# Nanobody variants against a probable [Fe-S]-dependent transcriptional repressor

The target is a bacterial protein, a probable [Fe-S]-dependent transcriptional repressor, or possibly one domain of it. Its site is mostly helical, with nonpolar side chains set among polar and charged ones.

Target sequence: MISLLQVRDAVALNGRADAKLLSHQLSASLSMVEAMLEQLTVMGKLEKLNATACLSGSCKQCPEVQQCDTVVYRIAGGY

Starting nanobody: QVQLVESGGGLVQPGGSLRLSCAASGFTFSSNVMTWVRQAPGKGPEWIATIFSSGNIYYDDSTKGRFTISRDNAKNTLYLQMTSLKPEDTALYYCAKDDGNEYDGLPHFMAYRGPGTQVTVSS

Co-folded model of the target and the binder:
Amino acid sequence: MISLLQVRDAVALNGRADAKLLSHQLSASLSMVEAMLEQLTVMGKLEKLNATACLSGSCKQCPEVQQCDTVVYRIAGGY
Amino acid sequence: QVQLVESGGGLVQPGGSLRLSCAASGFTFSSNVMTWVRQAPGKGPEWIATIFSSGNIYYDDSTKGRFTISRDNAKNTLYLQMTSLKPEDTALYYCAKDDGNEYDGLPHFMAYRGPGTQVTVSS
């Protein structure tokens, strides 16, 4: 089972990350990664970015979609 | 002082149902993220589901559709409704609470957990 620290560090290494990207990189279920990202955000360790940023490629591969609903995260207080 | 006590486990036949309860005390239950985890003999812990104070819920794929997590903030109780139980669901089930400072205490969701309740699915 992956840890909250592994998820946080993966966000830091990528700069910005969504759940699908990290699910692939960490070989963990999407649902588990989503829960861990939300937990880290509640803890104040991550912050959510505007929903227009799509890093996993799913929104980029769907030309009918003008705006992506994928939540993107970064380390809180980071640039 | 944080206390978590699980109950509702037992022996059931395949296809049966159980509802697990987790009685919580010593903290503000309604503001905390709560998690169910199980551990079968000889295996590592397996995450089942997490419920946030916002009402957001996340499930592991293997039990999604069969297990339902819920909470009753008035009774300080977390629930896991299990249906269509299979022999591979046999495990010790326990609830867990976040520490709020997980990097300082434990690297897992399991900073505070109860002793667990045994679920055995066998004919």

All structures and binding effects described here are computed, and none is measured. Numbering is sequential along each chain and follows no antibody scheme.

At the start, the binder's CDR2 lies against the target helix that carries Ala35, Glu38 and Gln39, while CDR3 reaches the target's Leu4, Leu5 and Arg8. This design is the first running best.

## Variant 1: Tyr58Met/Tyr59His

The short version for Tyr58Met/Tyr59His: likely worse binding. In CDR2, Tyr58 rests on the target's Glu34, Ala35 and Glu38 and hydrogen-bonds to Glu38, while Tyr59 makes a backbone hydrogen bond to target Ser31. The variant has no reliable pose. Losing the ring and hydroxyl of Tyr58 is a plausible cause, though the edits cannot be separated.

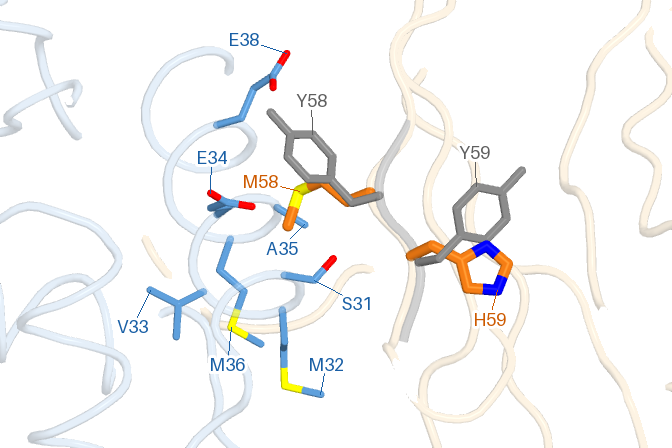
Tyr58Met/Tyr59His laid onto the earlier pose near target Ser31, Glu34, Ala35 and Glu38, with old side chains gray, new ones orange and target residues blue. The close-ups each come from a single predicted structure, whose polar contacts are dashed; the text follows the consensus of the predictions, so the two can differ.

## Variant 2: Tyr58Trp

As a variant of the running best, Tyr58Trp is predicted to be a weaker binder. It cannot be placed with confidence. Tryptophan is aromatic too, so the fit against target Glu34, Ala35 and Glu38 may depend on tyrosine's size or hydroxyl.

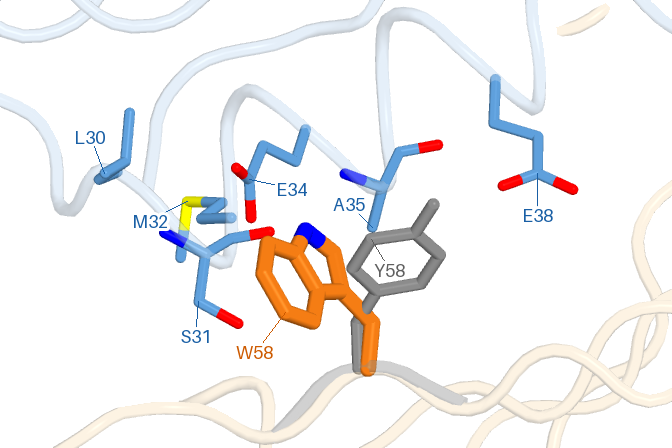
Tyr58Trp laid onto the earlier pose beside target Glu34, Ala35 and Glu38.

## Variant 3: Asn56Asp/Tyr103Trp

If Asn56Asp/Tyr103Trp is engineered into this binder, the target is expected to find it a far looser partner. Asn56 in CDR2 hydrogen-bonds to target Glu38, and Tyr103 in CDR3 lies against target Leu4, Leu5, Arg8 and Lys45. Aspartate could repel Glu38 and tryptophan could crowd its neighbors, but no dependable pose confirms either.

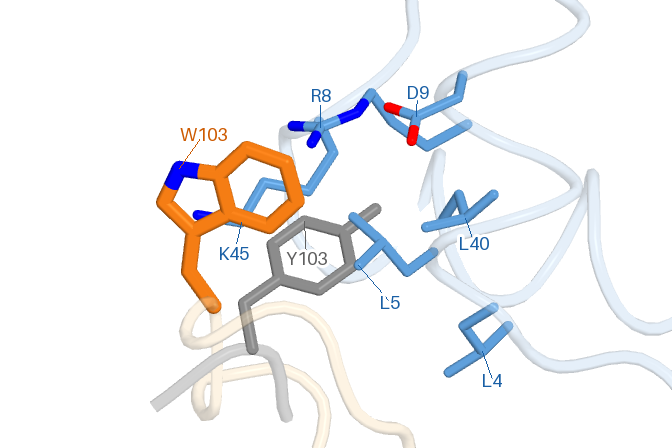
Tyr103Trp laid onto the earlier pose among target Leu4, Leu5, Arg8 and Lys45.

## Variant 4: Gly100Trp/Tyr103Asp

The Gly100Trp/Tyr103Asp variant shows reduced predicted binding. Gly100 in CDR3 only grazes target Met43, and the new contacts are uncertain. Tryptophan may restrict the loop, while aspartate, though opposite in charge to target Arg8 and Lys45, lacks the ring that covers the nearby leucines.

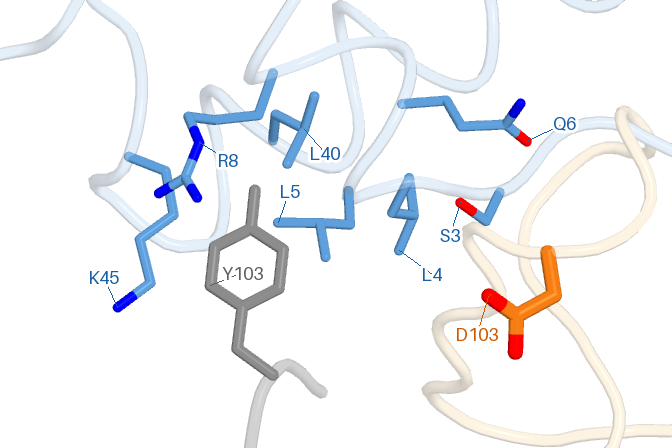
Tyr103Asp laid onto the earlier pose near target Leu4, Leu5, Arg8 and Lys45.

## Variant 5: Phe52Asn

Here the binder carries Phe52Asn, and is predicted to fall far short of the running best. Phe52 in CDR2 spans the target's Ala35, Glu38, Gln39 and Val42. No convincing pose emerges for the variant, presumably because a small polar amide cannot replace a phenyl ring across this helix face.

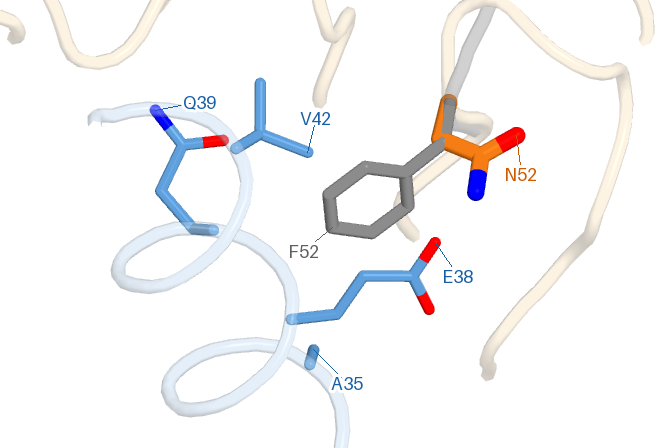
Phe52Asn laid onto the earlier pose against target Ala35, Glu38, Gln39 and Val42.

## Variant 6: Tyr59Phe

When you put Tyr59Phe into the binder, predicted affinity roughly holds. The hydrogen bond to target Ser31 survives, as suits a backbone contact that needs no side-chain hydroxyl. The edit is not carried forward.

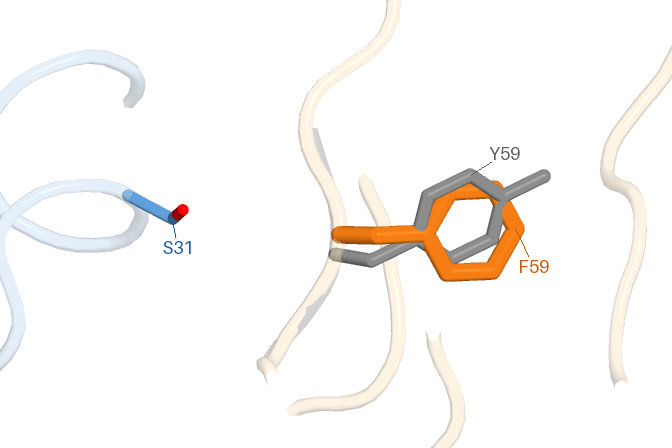
Tyr59Phe beside target Ser31.

## Variant 7: Phe52Trp/Gly100Asp

In short, Phe52Trp/Gly100Asp is predicted to bind worse. Its placement is unresolved. Tryptophan may be too large for phenylalanine's seat between target Ala35 and Val42, or aspartate may be unwelcome near the target's nonpolar Met43.

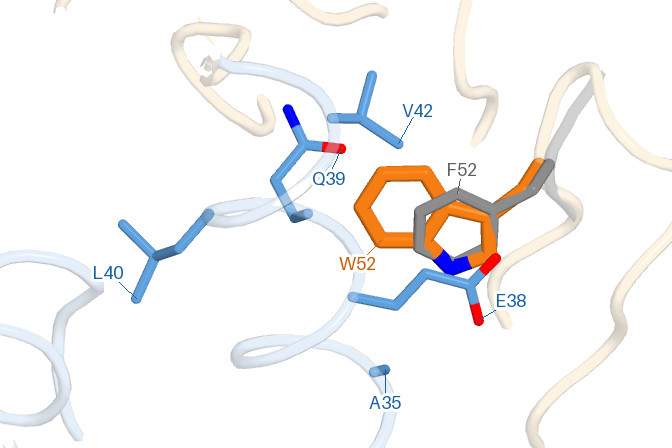
Phe52Trp laid onto the earlier pose near target Ala35, Glu38, Gln39 and Val42.

## Variant 8: Asn56Phe/Tyr103Glu

As a variant of the running best, Asn56Phe/Tyr103Glu is modelled as a weaker binder. Phenylalanine cannot supply asparagine's hydrogen bond to target Glu38, and glutamate offers target Leu4 and Leu5 less nonpolar surface than tyrosine does. Without a trustworthy pose, either explanation remains possible.

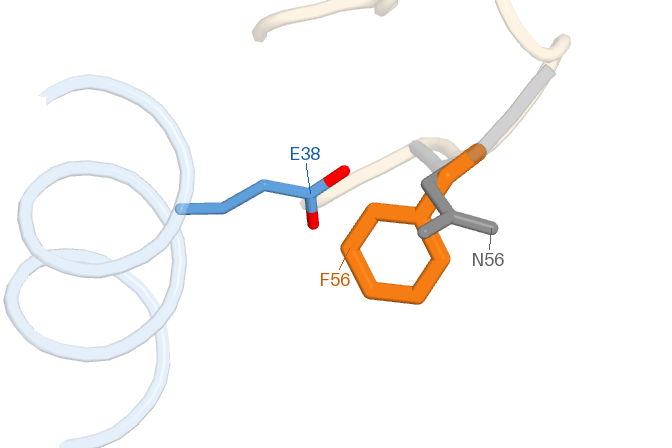
Asn56Phe laid onto the earlier pose beside target Glu38.

## Variant 9: Asn56Lys/Asp104Ser

With Asn56Lys/Asp104Ser engineered in, the target is expected to find the binder a far tighter partner. Lys56 replaces the hydrogen bond to target Glu38 with a salt bridge, despite lying near the target's positive Lys48. Position 104 in CDR3 has no lasting contact before or after, but the binder's Glu102 now meets target Arg8 and Lys45, forming a salt bridge with Arg8.

Better charge pairing plausibly explains the gain, and removing Asp104 may help the loop settle, though neither edit is tested alone. This variant becomes the running best.

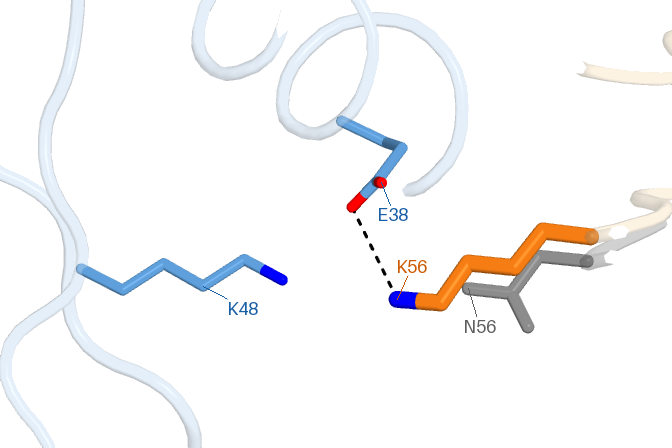
Asn56Lys with target Glu38 and Lys48.

## Variant 10: Phe52Tyr/Lys56His

The Phe52Tyr/Lys56His variant shows greatly reduced computed binding. It has no reliable pose. Histidine, shorter and mostly neutral, probably forfeits the salt bridge to target Glu38, while tyrosine adds a hydroxyl that may fit poorly near target Gln39 and Val42.

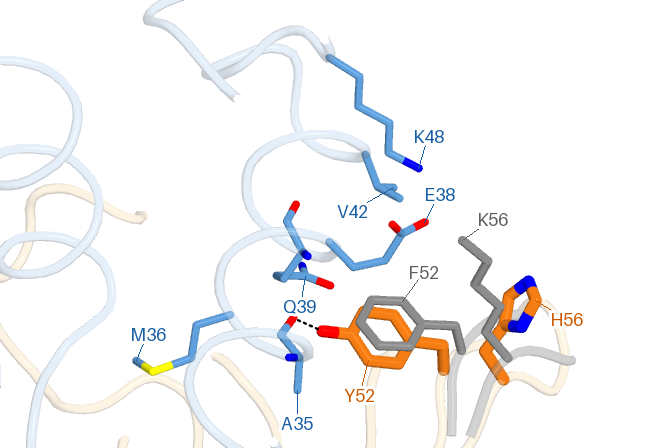
Phe52Tyr/Lys56His near target Glu38, Gln39, Val42 and Lys48.

## Variant 11: Gly105Pro

Carrying Gly105Pro, the binder about matches the running best in predicted binding. Gly105 in CDR3 has no persistent contact, and proline merely brushes target Ser3. The binder's Glu102 loses its contact with target Leu4 and its salt bridge to Arg8, and Tyr103 leaves target Leu5. The contacts do not explain why these losses cost so little. The edit is not kept.

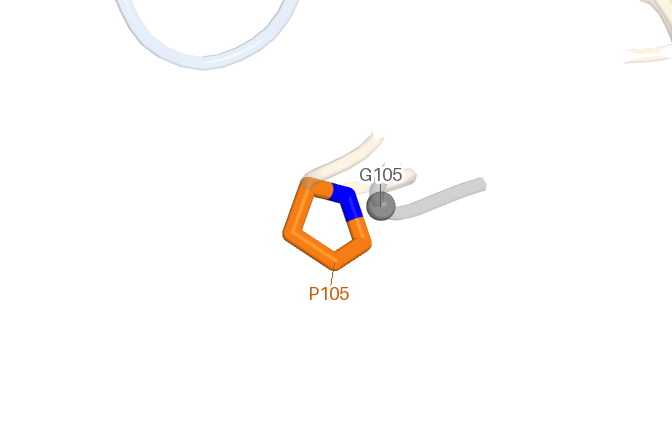
Gly105Pro, with no target residue close enough to draw.

## Variant 12: Leu106Tyr/Pro107Asp

When you put Leu106Tyr/Pro107Asp into CDR3, predicted affinity falls. Position 106 still skims target Ser3, and 107 still rests on target Met1, now setting a charge against a nonpolar side chain. The binder's Tyr103 gains target Leu40 and Lys45, but Glu102 parts from target Leu4 and Arg8, salt bridge included. That exchange may be a net loss.

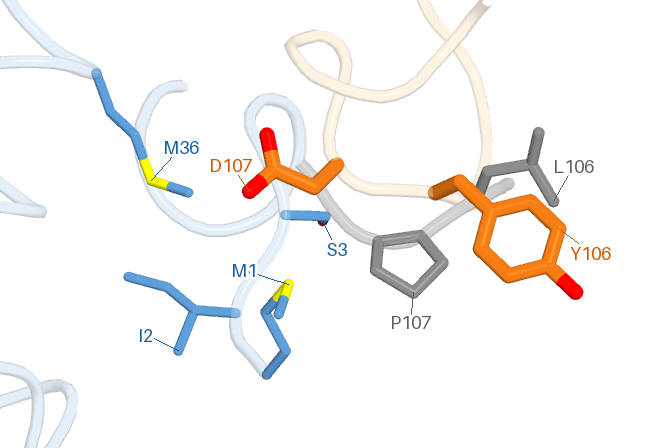
Leu106Tyr/Pro107Asp near target Met1, Ile2, Ser3 and Met36.

## Variant 13: Tyr58Asn/Glu102Met

The short version for Tyr58Asn/Glu102Met: much worse predicted binding. In the running best, Glu102 lies along target Leu4 and Leu5 and forms salt bridges with Arg8 and Lys45. Methionine cannot pair with those charges, and asparagine removes the Tyr58 ring from the target helix. Both losses may contribute, but the new pose is uncertain.

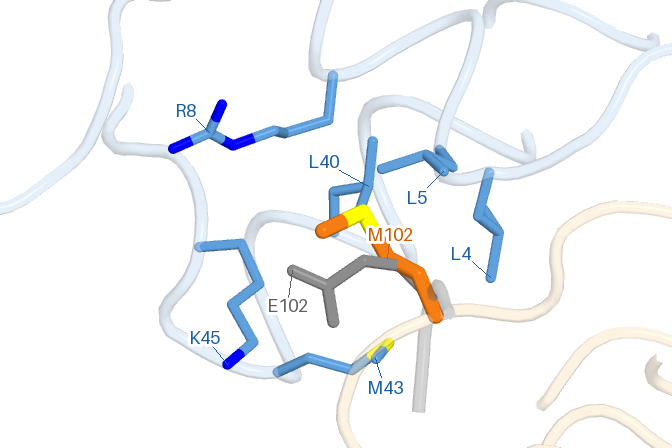
Glu102Met among target Leu4, Leu5, Arg8 and Lys45.

## Variant 14: His108Phe

As a variant of the running best, His108Phe is predicted to be a stronger binder. His108 in CDR3 makes a backbone-to-backbone hydrogen bond with target Ile2 and sits against Leu4 and Met36. Phenylalanine keeps all of this and also reaches target Ala35, while the binder's Glu102 picks up target Met43. A more hydrophobic ring seems to suit this nonpolar patch, and the edit joins the running best.

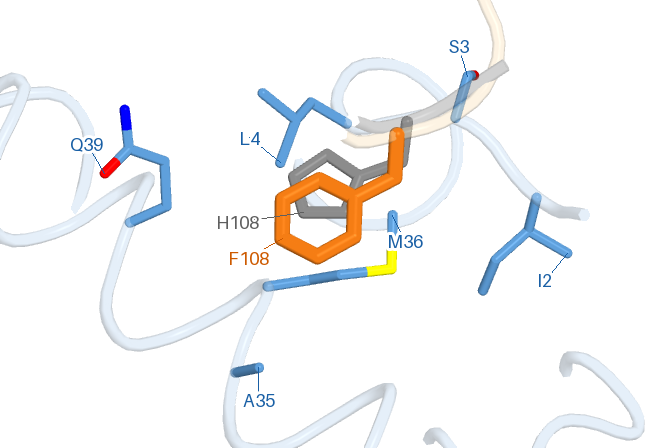
His108Phe against target Ile2, Leu4, Ala35 and Met36.

## Variant 15: Phe52Met/Asp98Trp

If Phe52Met/Asp98Trp is built in, the target is expected to find the binder a looser partner. Phe52 covers target Glu38, Gln39 and Val42, whereas methionine meets only Ala35. In CDR3, Trp98 trades aspartate's hydrogen bond to target Gln39 for packing against Leu4, Gln39 and Met43. The binder's Glu102 and Tyr103 also lose packing against target Arg8 and Leu5, respectively. The added bulk apparently fails to repay these losses.

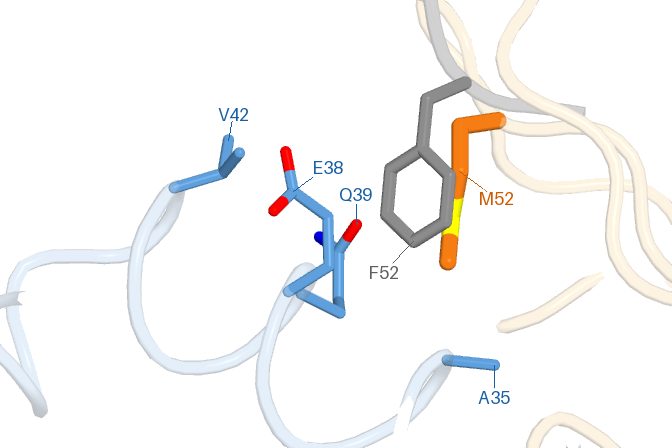
Phe52Met near target Ala35, Glu38, Gln39 and Val42.

## Variant 16: Phe109Pro

The Phe109Pro variant shows reduced modelled binding. Phe109 in CDR3 touches target Ala35, while proline meets Leu4 and Gln39 instead. The binder's Trp47 gains target Ala35 and Tyr103 gains target Leu4 and Leu40, but Glu102 loses packing against target Leu4, Arg8 and Met43. In this setting, the smaller, more rigid residue may rearrange the loop unfavorably.

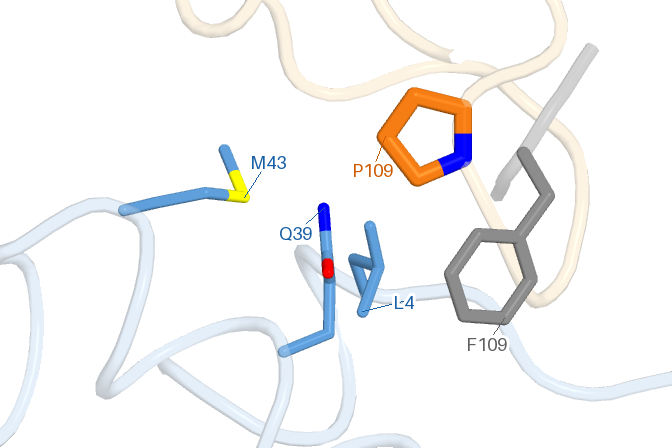
Phe109Pro near target Leu4, Gln39 and Met43, with the old binder laid onto the new pose.

## Variant 17: Phe108Trp/Phe109Pro

Here the binder carries Phe108Trp/Phe109Pro, and is predicted to outperform the running best. Trp108 keeps the backbone bond to target Ile2 and the packing against Leu4, Ala35 and Met36, and extends to Gln39. Position 109 gives up target Ala35 and only grazes Met1. The binder's Val37 gains target Met1, and Tyr103 leaves target Leu5 while packing against and hydrogen-bonding to Arg8. Binder Glu102 loses target Leu4 and Met43.

Since Phe109Pro alone is unfavorable, the gain points to Trp108, perhaps using room that proline frees. Whether tryptophan needs that proline is untested. Both edits are carried forward.

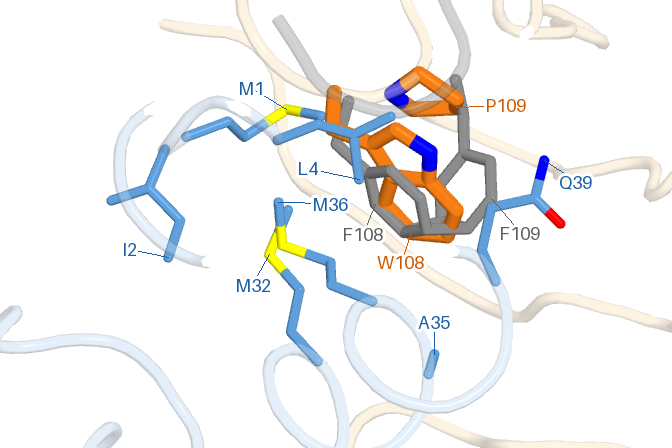
Phe108Trp/Phe109Pro among target Met1, Ile2, Leu4, Ala35, Met36 and Gln39.

## Variant 18: Tyr58Gly/Asp98Lys

When you put Tyr58Gly/Asp98Lys into the binder, predicted affinity falls sharply. Tyrosine's packing against target Glu34, Ala35 and Glu38 gives way to faint contact with Ser31, Met32 and Ala35. Lys98 loses aspartate's hydrogen bond to target Gln39 and finds no stable partner. The whole binder shifts, bringing Phe52 onto target Leu4 and Met36 and drawing Val37 off target Met1. The replaced residues may help hold the binder in register, though their shares cannot be separated.

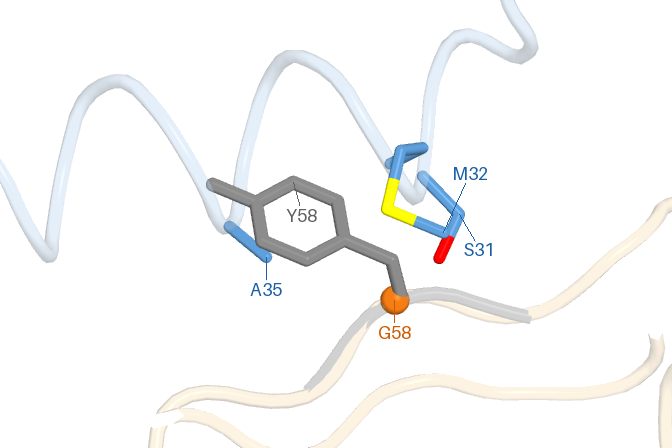
Tyr58Gly near target Ser31, Met32 and Ala35, with the old binder laid onto the new pose.

## The final design and what the target wants

The overall best is variant 17, which differs from the start by Asn56Lys/Asp104Ser/His108Trp/Phe109Pro. It is predicted to bind far better than the start, with a confidently modelled interface.

Final sequence: QVQLVESGGGLVQPGGSLRLSCAASGFTFSSNVMTWVRQAPGKGPEWIATIFSSGKIYYDDSTKGRFTISRDNAKNTLYLQMTSLKPEDTALYYCAKDDGNEYSGLPWPMAYRGPGTQVTVSS

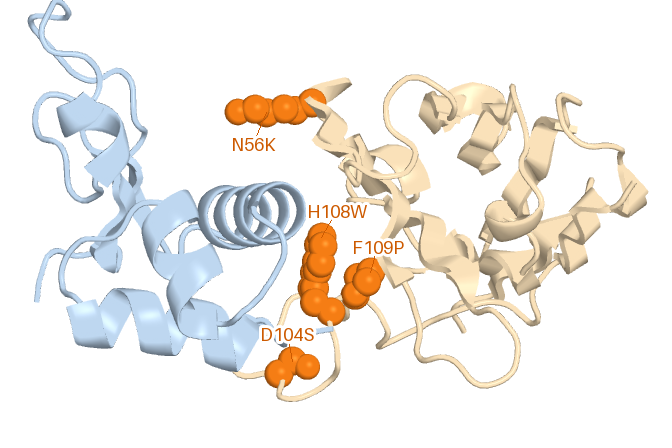
The whole final complex, with the target pale blue, the binder pale orange and the side chains that differ from the start as orange spheres.

In CDR2, the predictions favor Phe52 and Tyr58 lying along the target helix from Glu34 to Val42, with a positive Lys56 paired to target Glu38. Binder position 59 works through its backbone and accepts either tyrosine or phenylalanine.

In CDR3, they favor a large aromatic at 108 over target Leu4, Ala35 and Met36, best of all tryptophan followed by proline. The favored design also has Asp98 hydrogen-bonded to target Gln39, an acidic Glu102 and aromatic Tyr103 facing target Arg8 and Lys45, and a small neutral Ser104 whose backbone bonds to target Leu5. The binder's nonpolar Val37, Pro45, Trp47 and Pro107 gather around target Met1.

The predictions argue against asparagine at binder position 52, tryptophan at 58, and proline at 109 beside Phe108. On the less direct evidence of paired edits, they also disfavor the other replacements tried at 52, shrinking Tyr58, replacing Tyr103, and giving up the charges of Lys56, Asp98 or Glu102.